# Side-chain swaps in an antibody against an envelope stress response protein

The target is an envelope stress response protein of the Asp23/Gls24 family from Rubrobacteraceae, possibly a single domain of it. The binder is an antibody Fv.

Target sequence: MAGELLQLARAASRAALAVEGVAALGTGRFAEAATYEGGEKVTGVVVKDGEVEVHVILSYPLPKPVPQIAGEVAERVSSDTGGRRATVVVEDLEVER

Starting binder: VH: EVQLVESGGGLVQPKGSLKLSCAASGFTFSDYIMNWVRQAPGKGLEWVARIRGKRDDYVTYYADSVKDRFTISRDDSQSMLYLQMNNLKTEDTAMYYCVRRNFDYWGQGTSVTVSS VL: DIQMTQSPASLSASVGETVTITCRASGNIYNGVAWFQQKQGKSPQLLVYNADNLEDGVPSRFSGSGSGTQYSLKINSLQPEDFGSYYCQHRKNVPSTFGGGTKLEIK

The two are predicted to dock like this:
């Protein structure tokens, strides 16, 4: 359903951004990482059948190892999207401060 | 120097509304995630809300105790952070602090009293 | 959601003593802990972040330690200005909750 896609994408975005070490969501290499519905856009989230893909930019210096940040993002995104499999793509590091 | 100055506190009746403001200076406000933290008289610290920047579509987060009653917002052009508080309860009585991303800078606080 | 259990709730000590305040997290927080000092009538001040990094300007008599779910703030050779309240906070994720606090009083 149209409203459900955007709601899932927003839930995934909020979940990823709640994890310490995530500086922002990424757009993908060719600006392809987004969800669009009804004139609205959610950057960094691609909703697939049964799966959600999230693109993140991490903070430097890292507060914890990349695999731990990615695992926490995947866990939280999966939990907040009804148990969907979450794939996390780490696009870049960004200097904080 | 970084400064955060809260205002808008006062006495309000239960079920009333109040809007808090925080004026920020000394840093590029639009780059920073911002928080509200409160402290009831004689009690500990409680995180209340967070708002991210424009790049993240101003995504917001709330403590369960205030969810659906409080709204955090910001105006990057004026370097202002806000907290709209609706349906206030006596347990919302506290000093409210404006706090920068990593909790490294805190304002002096503004006092909110919710009482009949 | 991660809960932080801070102990003790209050502590009496003399100038020159060494004290330790502890926090236990309900799940692994991967050194994502900060410590704050709050003096009477003042805003909290950050002392330690990422478990053991001292914030600029904080005296070296303060130190943080721990891992996993157990973290501590140690204050060596207490000074008169160290009396007040102390709080831990986890920063693993939002909500970034605080411990219940420790009131450090002069004996």
């Amino acid at each position: 359903m149209a409203g459900e896609l955007l709601q899932l994408a927003r839930a995934a975005s909020r979940a990823a951004l709640a994890v310490e070490g995530v500086a922002a969501l990424g757009t993908g290499r060719f600006a392809e990482a987004a969800t669009y519905e009804g004139g609205e856009k959610v950057t960094g989230v691609v909703v697939k059948d049964g799966e959600v893909e999230v693109h993140v930019i991490l903070s430097y210096p890292l507060p914890k190892p990349v695999p731990q940040i990615a695992g926490e993002v995947a866990e939280r995104v999966s939990s907040d999207t009804g148990g969907r499999r979450a794939t996390v793509v780490v696009e870049d590091l960004e200097v904080e401060r | 120097e970084v400064q955060l100055v809260e205002s808008g506190g006062g006495l309000v009746q239960p079920k009333g509304s109040l809007k808090l403001s925080c004026a920020a200076s000394g840093f590029t406000f639009s780059d920073y995630i911002m928080n509200w933290v409160r402290q009831a008289p004689g009690k500990g610290l409680e995180w209340v809300a967070r708002i991210r920047g424009k790049r993240d579509d101003y995504v917001t987060y709330y403590a369960d105790s205030v969810k659906d009653r409080f709204t955090i917002s910001r105006d990057d052009s004026q370097s202002m952070l806000y907290l709209q508080m609706n349906n206030l309860k006596t347990e919302d009585t506290a000093m409210y602090y404006c706090v920068r991303r990593n909790f490294d800078y805190w304002g002096q606080g503004t006092s909110v009293t919710v009482s009949s | 959601d991660i809960q932080m259990t801070q102990s003790p709730a209050s502590l009496s000590a003399s100038v020159g003593e060494t004290v330790t305040i502890t926090c236990r997290a309900s799940g692994n927080i991967y050194n994502g802990v900060a410590w704050f000092q709050q003096k009477q009538g003042k805003s909290p001040q950050l002392l330690v972040y990422n478990a053991d990094n001292l914030e600029d300007g904080v005296p070296s008599r303060f130190s943080g330690s721990g891992s996993g779910t157990q973290y501590s703030l140690k204050i060596n050779s207490l000074q008169p200005e160290d009396f007040g309240s102390y709080y831990c906070q986890h920063r693993k994720n939002v909500p970034s909750t605080f411990g219940g606090g420790t009131k450090l009083e002069i004996k």

Binder residues carry the prefix H: (heavy chain) or L: (light chain), and target residues carry none. Numbering is sequential along each chain.

The site includes a helix bearing Arg14, Leu17 and Ala18, the loop and strand from Glu20 to Ala24, a second helix bearing Gln68, Glu72 and Arg76, and an acidic stretch at Glu94 and Glu96.

All structures and binding outcomes here are predictions from modeled complexes, not measurements. Each design is built on and compared with the baseline, the best design so far, and its swaps are kept only if they improve on it.

## Design 1: H:D56Y

Introduced into this binder, H:D56Y is a large predicted setback for binding. H:Asp56, in CDR-H2, rests against Leu17, but the tyrosine variant yields no reliable complex. The ring may be too bulky for this space.

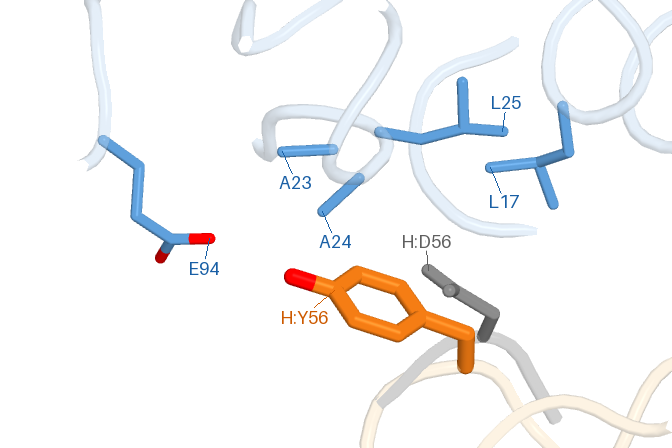
H:D56Y is overlaid on the earlier pose near Leu17, Ala23 and Ala24, with the old side chain gray, the new one orange and target residues blue. Throughout, dashed lines are the polar contacts of just the one model drawn; a bond that most other predictions lack is treated as absent in the text.

## Design 2: H:R52F

If we introduce H:R52F, we expect roughly steady binding. H:Arg52 lies against Leu17 and hydrogen-bonds to the backbone of Leu17, Val22 and Ala23. Phenylalanine cannot make these bonds and finds no lasting contact. The binder shifts, and other contacts with Arg14, Ala18 and Arg76 disappear. The contacts do not explain why these losses cost so little. The baseline keeps its arginine.

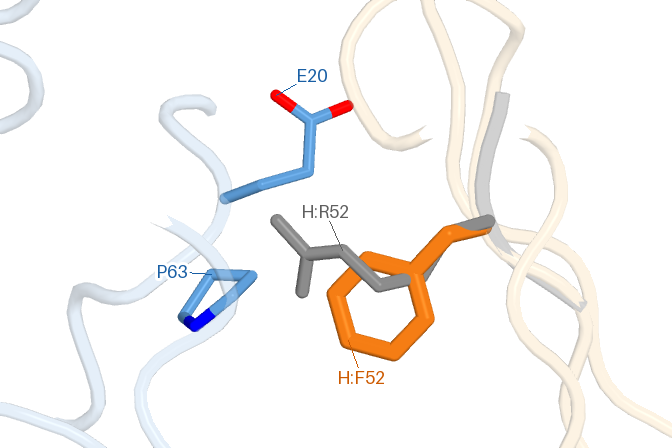
H:R52F is shown with Glu20 and Pro63, the old binder overlaid on the new pose.

## Design 3: H:V59D and L:V94Y

The model suggests that H:V59D with L:V94Y leaves affinity far lower than before. H:Val59 sits against Arg14 and Leu17. L:Val94, in CDR-L3, touches Ala18 and uses its backbone to hydrogen-bond with Ala18 and Arg76. The variant has no dependable pose. A charge beside Leu17 or a large ring beside Ala18 could each be responsible.

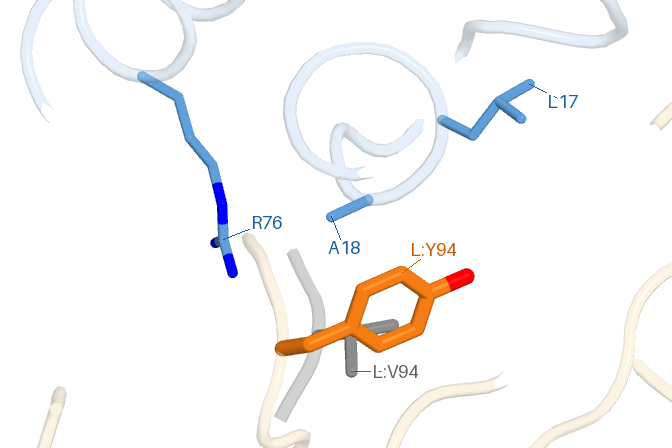
L:V94Y is overlaid on the earlier pose beside Leu17, Ala18 and Arg76.

## Design 4: H:D56N

Here H:D56N raises predicted binding. Asparagine retains the Leu17 contact, adds packing against Ala24 and hydrogen-bonds to the Ala23 backbone. It is about the size of aspartate, but its neutral amide can donate a hydrogen bond, which probably suits this exposed backbone. This design becomes the baseline.

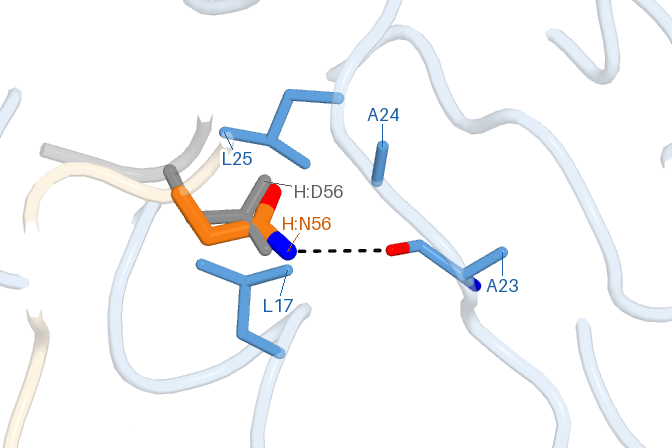
H:D56N is shown with Leu17, Ala23, Ala24 and Leu25.

## Design 5: H:R101Y and L:Y30H

Introduced together, H:R101Y and L:Y30H are a neutral change for predicted binding. In the current baseline, H:Arg101 of CDR-H3 only grazes Glu96 and Arg97. Tyrosine lies against both and hydrogen-bonds to Glu96, while H:Asp31 gains contact with Arg97. In CDR-L1, histidine preserves the packing and hydrogen bond of L:Tyr30 with Gln68 but loses its contact with Lys64. Gains and losses may cancel, and neither swap is kept.

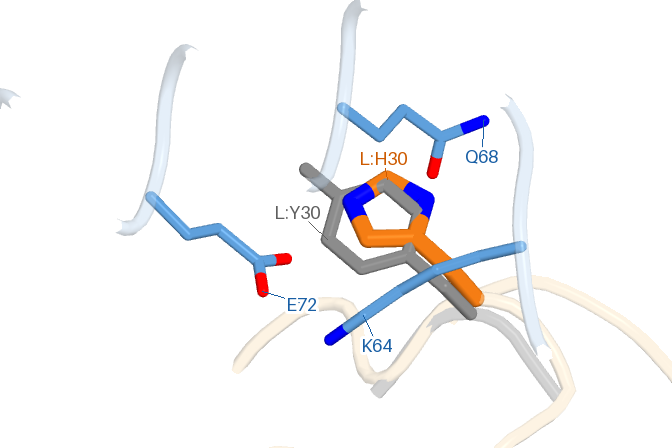
L:Y30H is shown with Lys64, Gln68 and Glu72.

## Design 6: H:R52N and H:R101Y

If we introduce H:R52N with H:R101Y, we expect much looser binding. No credible complex emerges. Asparagine is probably too short to reach the backbone of Leu17, Val22 and Ala23 as H:Arg52 does. Since H:R101Y was tolerated in Design 5, suspicion falls on H:R52N. However, phenylalanine also gave up those bonds at little cost, so their loss cannot be the whole explanation.

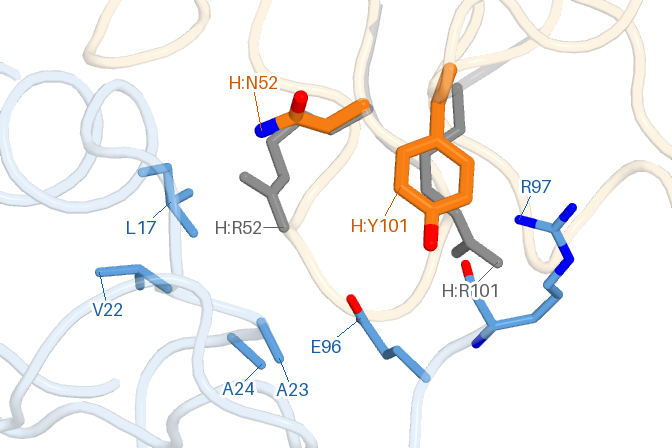
H:R52N and H:R101Y are overlaid on the earlier pose near Leu17, Val22, Ala23, Glu96 and Arg97.

## Design 7: H:R50Y

The model suggests that H:R50Y leaves affinity far lower than before. H:Arg50 has no persistent target contact in the baseline, yet the variant cannot be placed reliably, so direct contacts do not explain the result. The arginine may support the shape of CDR-H2 or supply useful positive charge near Glu20.

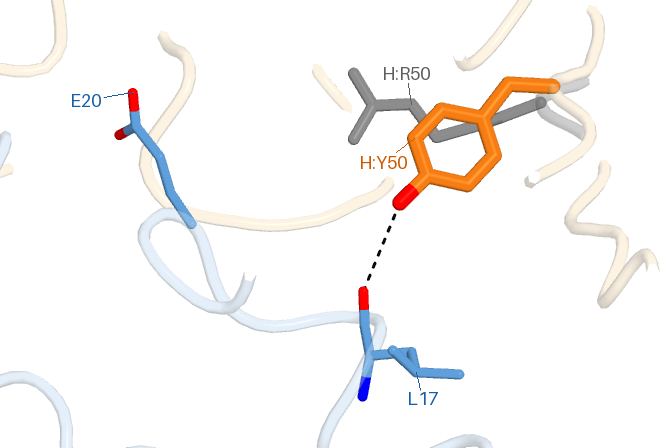
H:R50Y is shown with Leu17 and Glu20.

## Design 8: H:R55Y

Here H:R55Y sharply lowers predicted binding. H:Arg55 lies against Ala24 and forms a salt bridge with Glu94. With tyrosine, the model finds no convincing pose. A rigid, neutral ring cannot make that salt bridge, which suggests that the positive charge matters.

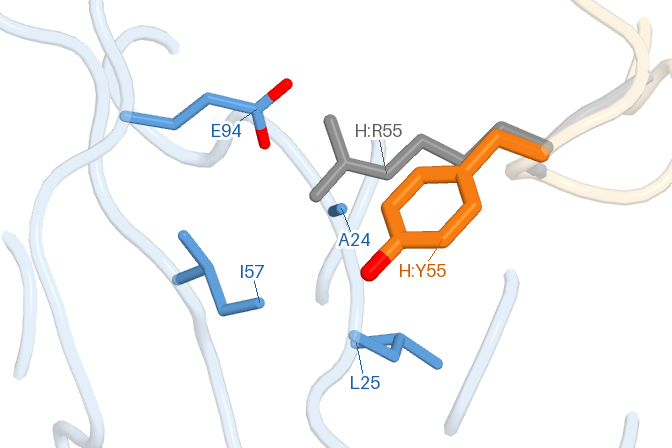
H:R55Y is shown with Ala24, Leu25, Ile57 and Glu94.

## Design 9: H:D104Y and L:R91Y

Introduced together, H:D104Y and L:R91Y are a large predicted setback for binding. H:Asp104, in CDR-H3, forms a salt bridge with Arg97, while L:Arg91, in CDR-L3, only brushes Glu20. Both swaps replace a complementary charge with a bulky ring, and the resulting pose is uncertain. The damage cannot be assigned to either alone.

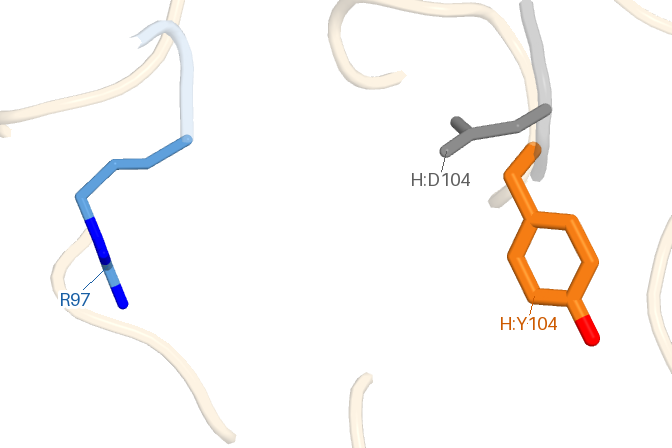
H:D104Y is shown with Arg97.

## Design 10: H:V59L and L:S96T

If we introduce H:V59L with L:S96T, we expect tighter binding. Leucine touches Arg14 and Leu17 as valine did, and its longer nonpolar side chain may fit them more closely. Neither serine nor threonine at L:96 makes lasting target contact, though an indirect effect is possible. Elsewhere, L:Tyr30 trades its Gln68 hydrogen bond for packing against Glu72, and H:Tyr61 loses contact with Leu17. The credit belongs to the pair, and both swaps join the baseline.

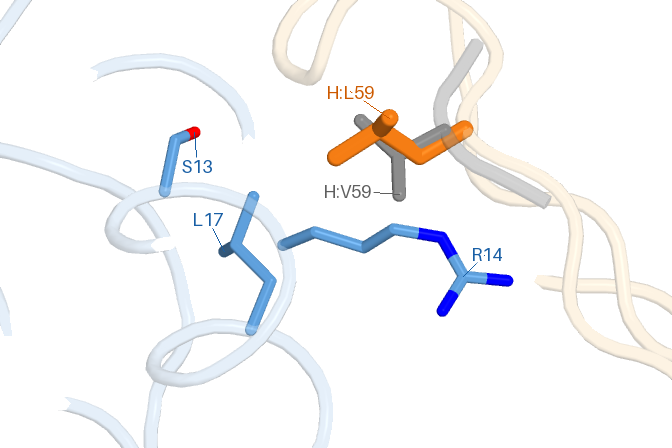
H:V59L is shown with Ser13, Arg14 and Leu17.

## Design 11: H:R52K and H:L59Y

The model suggests that H:R52K with H:L59Y leaves affinity far lower than before. Lysine keeps the Leu17 contacts but loses the backbone hydrogen bonds to Val22 and Ala23. Tyrosine still touches Arg14 and Leu17, and extends along the helix to hydrogen-bond with Ser13 and the Arg10 backbone. Meanwhile, H:Tyr61 loses its bond to Ala18, and L:Tyr30 moves from Glu72 toward Lys64 and Gln68. The new contacts may come at the expense of the overall fit, though either swap could be the cause.

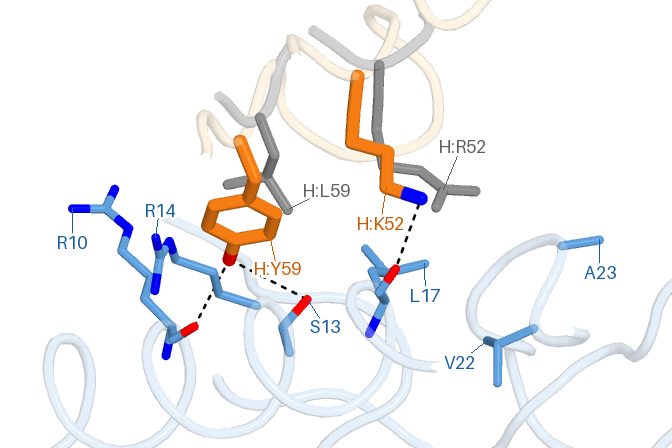
H:R52K and H:L59Y are shown with Arg10, Ser13, Arg14, Leu17, Val22 and Ala23.

## Design 12: L:D52N

Here L:D52N keeps predicted binding steady. This CDR-L2 position has no lasting target contact with either side chain. The same chemical change helped at H:56, probably because there the amide had a backbone partner within reach. The baseline stands.

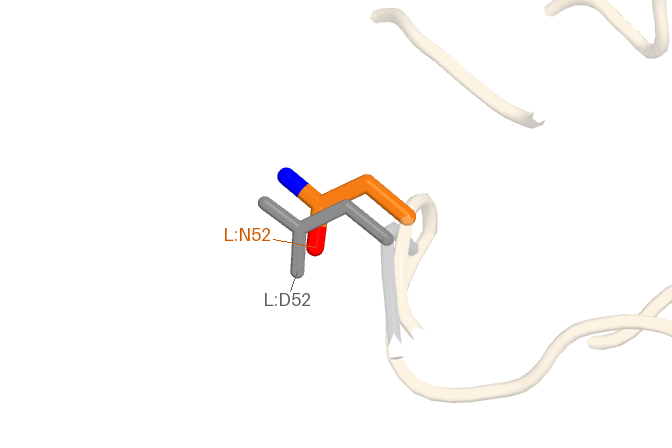
L:D52N is shown with no target residue close enough to draw.

## Design 13: H:R55K

Introduced into this binder, H:R55K is a neutral change for predicted binding. Lysine preserves the salt bridge with Glu94. Set beside the tyrosine of Design 8, this suggests that the position needs a long, positive side chain, and that either basic residue serves. The baseline retains arginine.

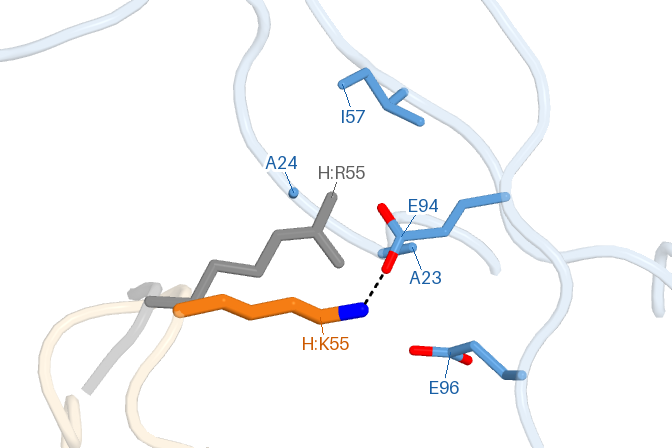
H:R55K is shown with Ala23, Ala24, Ile57, Glu94 and Glu96.

## Design 14: H:N56S and L:R91E

If we introduce H:N56S with L:R91E, we expect much looser binding. Serine maintains the Leu17 contact and the Ala23 hydrogen bond, and glutamate, like the arginine it replaces, only skims Glu20. H:Arg101 loses a bond to the Arg97 backbone, but new salt bridges join H:Arg50 and H:Arg101 to Glu20, and H:Arg52 to Glu96. These contacts do not account for the drop. Repulsion between L:Glu91 and Glu20 is plausible, but the pair does not isolate it.

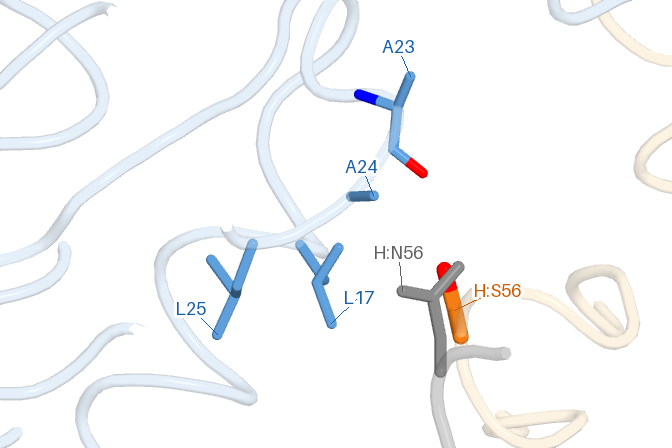
H:N56S is shown with Leu17, Ala23, Ala24 and Leu25.

## Design 15: L:Y30R and L:P95S

The model suggests that L:Y30R with L:P95S leaves affinity far lower than before. L:Tyr30 lies against Gln68 and Glu72, while L:Pro95 has only glancing contact with Arg76. The variant has no trustworthy pose. Arginine may pack less well than a ring, or losing proline may loosen CDR-L3, whose backbone binds the target.

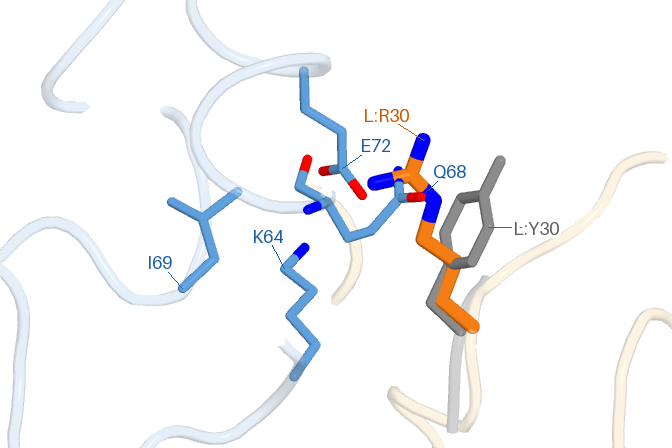
L:Y30R is overlaid on the earlier pose beside Lys64, Gln68, Ile69 and Glu72.

## Design 16: H:G53R

Here H:G53R raises predicted binding. H:Gly53 has no lasting target contact, whereas arginine reaches from CDR-H2 to form salt bridges with Glu94 and Glu96 and to lie against Glu96. H:Ile33 and H:Arg52 also engage Glu96, and H:Arg50 pairs with Glu20, while H:Arg101 loses its bond to the Arg97 backbone. The H:Arg50 and H:Arg52 bridges also appeared in Design 14, so the new arginine's own contacts are the likelier source of the gain. This design becomes the baseline.

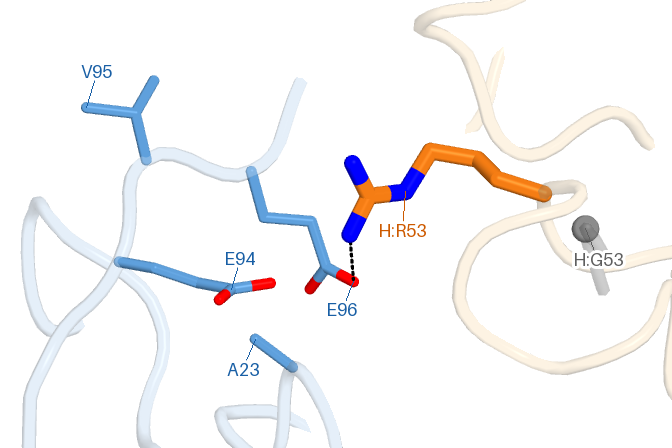
H:G53R is shown with Ala23, Glu94, Val95 and Glu96.

## Design 17: L:R91K

Introduced into this binder, L:R91K is a neutral change for predicted binding. Lysine keeps the positive charge and the marginal contact with Glu20, while H:Tyr61 slips off Leu17. The result is consistent with a preference for positive charge at L:91, although tyrosine and glutamate were tested only alongside other swaps. The baseline stands.

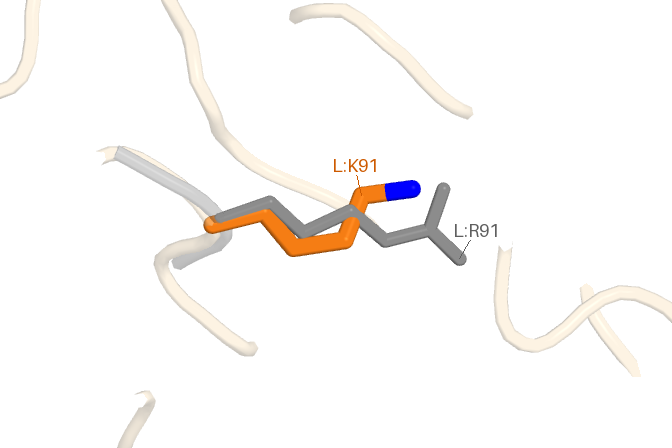
L:R91K is shown with no target residue near enough to draw.

## The best design

Design 16 is the best overall, carrying H:G53R, H:D56N, H:V59L and L:S96T. It is predicted to bind far better than the starting antibody, and its interface is modeled with confidence.

Final binder: VH: EVQLVESGGGLVQPKGSLKLSCAASGFTFSDYIMNWVRQAPGKGLEWVARIRRKRNDYLTYYADSVKDRFTISRDDSQSMLYLQMNNLKTEDTAMYYCVRRNFDYWGQGTSVTVSS VL: DIQMTQSPASLSASVGETVTITCRASGNIYNGVAWFQQKQGKSPQLLVYNADNLEDGVPSRFSGSGSGTQYSLKINSLQPEDFGSYYCQHRKNVPTTFGGGTKLEIK

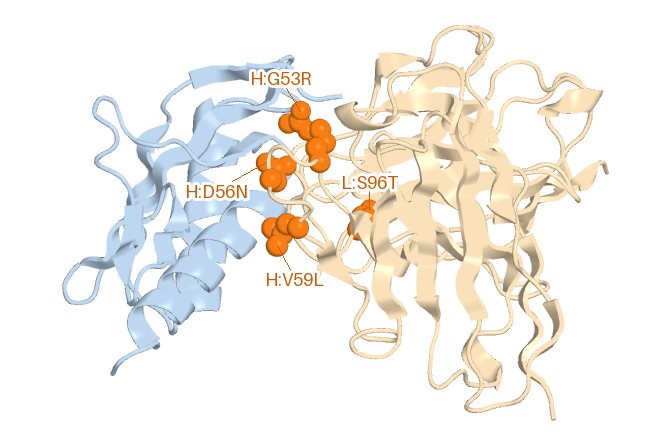
The final complex shows the target in pale blue, the binder in pale orange and the side chains that differ from the start as orange spheres.

## What this target wants from a binder

The predictions favor long, positive side chains facing the target's glutamates. H:Arg53 spans Glu94 and Glu96, arginine or lysine serves at H:55 beside Glu94, and H:Arg50 and H:Arg101 meet Glu20.

Around Leu17, they favor moderate size and hydrogen-bond donors for the target's backbone. H:Asn56 bonds to Ala23, while H:Leu59, gained together with L:Thr96, covers Arg14 and Leu17. H:Arg52 bonds to Leu17, Val22 and Ala23, although phenylalanine is tolerated there in a shifted pose. The framework residues H:Thr60 and H:Tyr61 hold the same helix. On the light chain, L:Tyr30 lays a ring against Gln68 and Glu72, and the backbones of L:Lys92 and L:Val94 engage Ala18, Glu20, Lys64 and Arg76.

The clearest swaps to avoid are tyrosines at H:50, H:55 and H:56. Paired swaps also suggest, less firmly, avoiding asparagine or lysine at H:52, aspartate or tyrosine at H:59, loss of positive charge at L:91, and disturbance of L:Val94 or L:Pro95. Extra contacts alone do not ensure better predicted binding. The model favors those that suit the local charge and space while preserving the surrounding fit.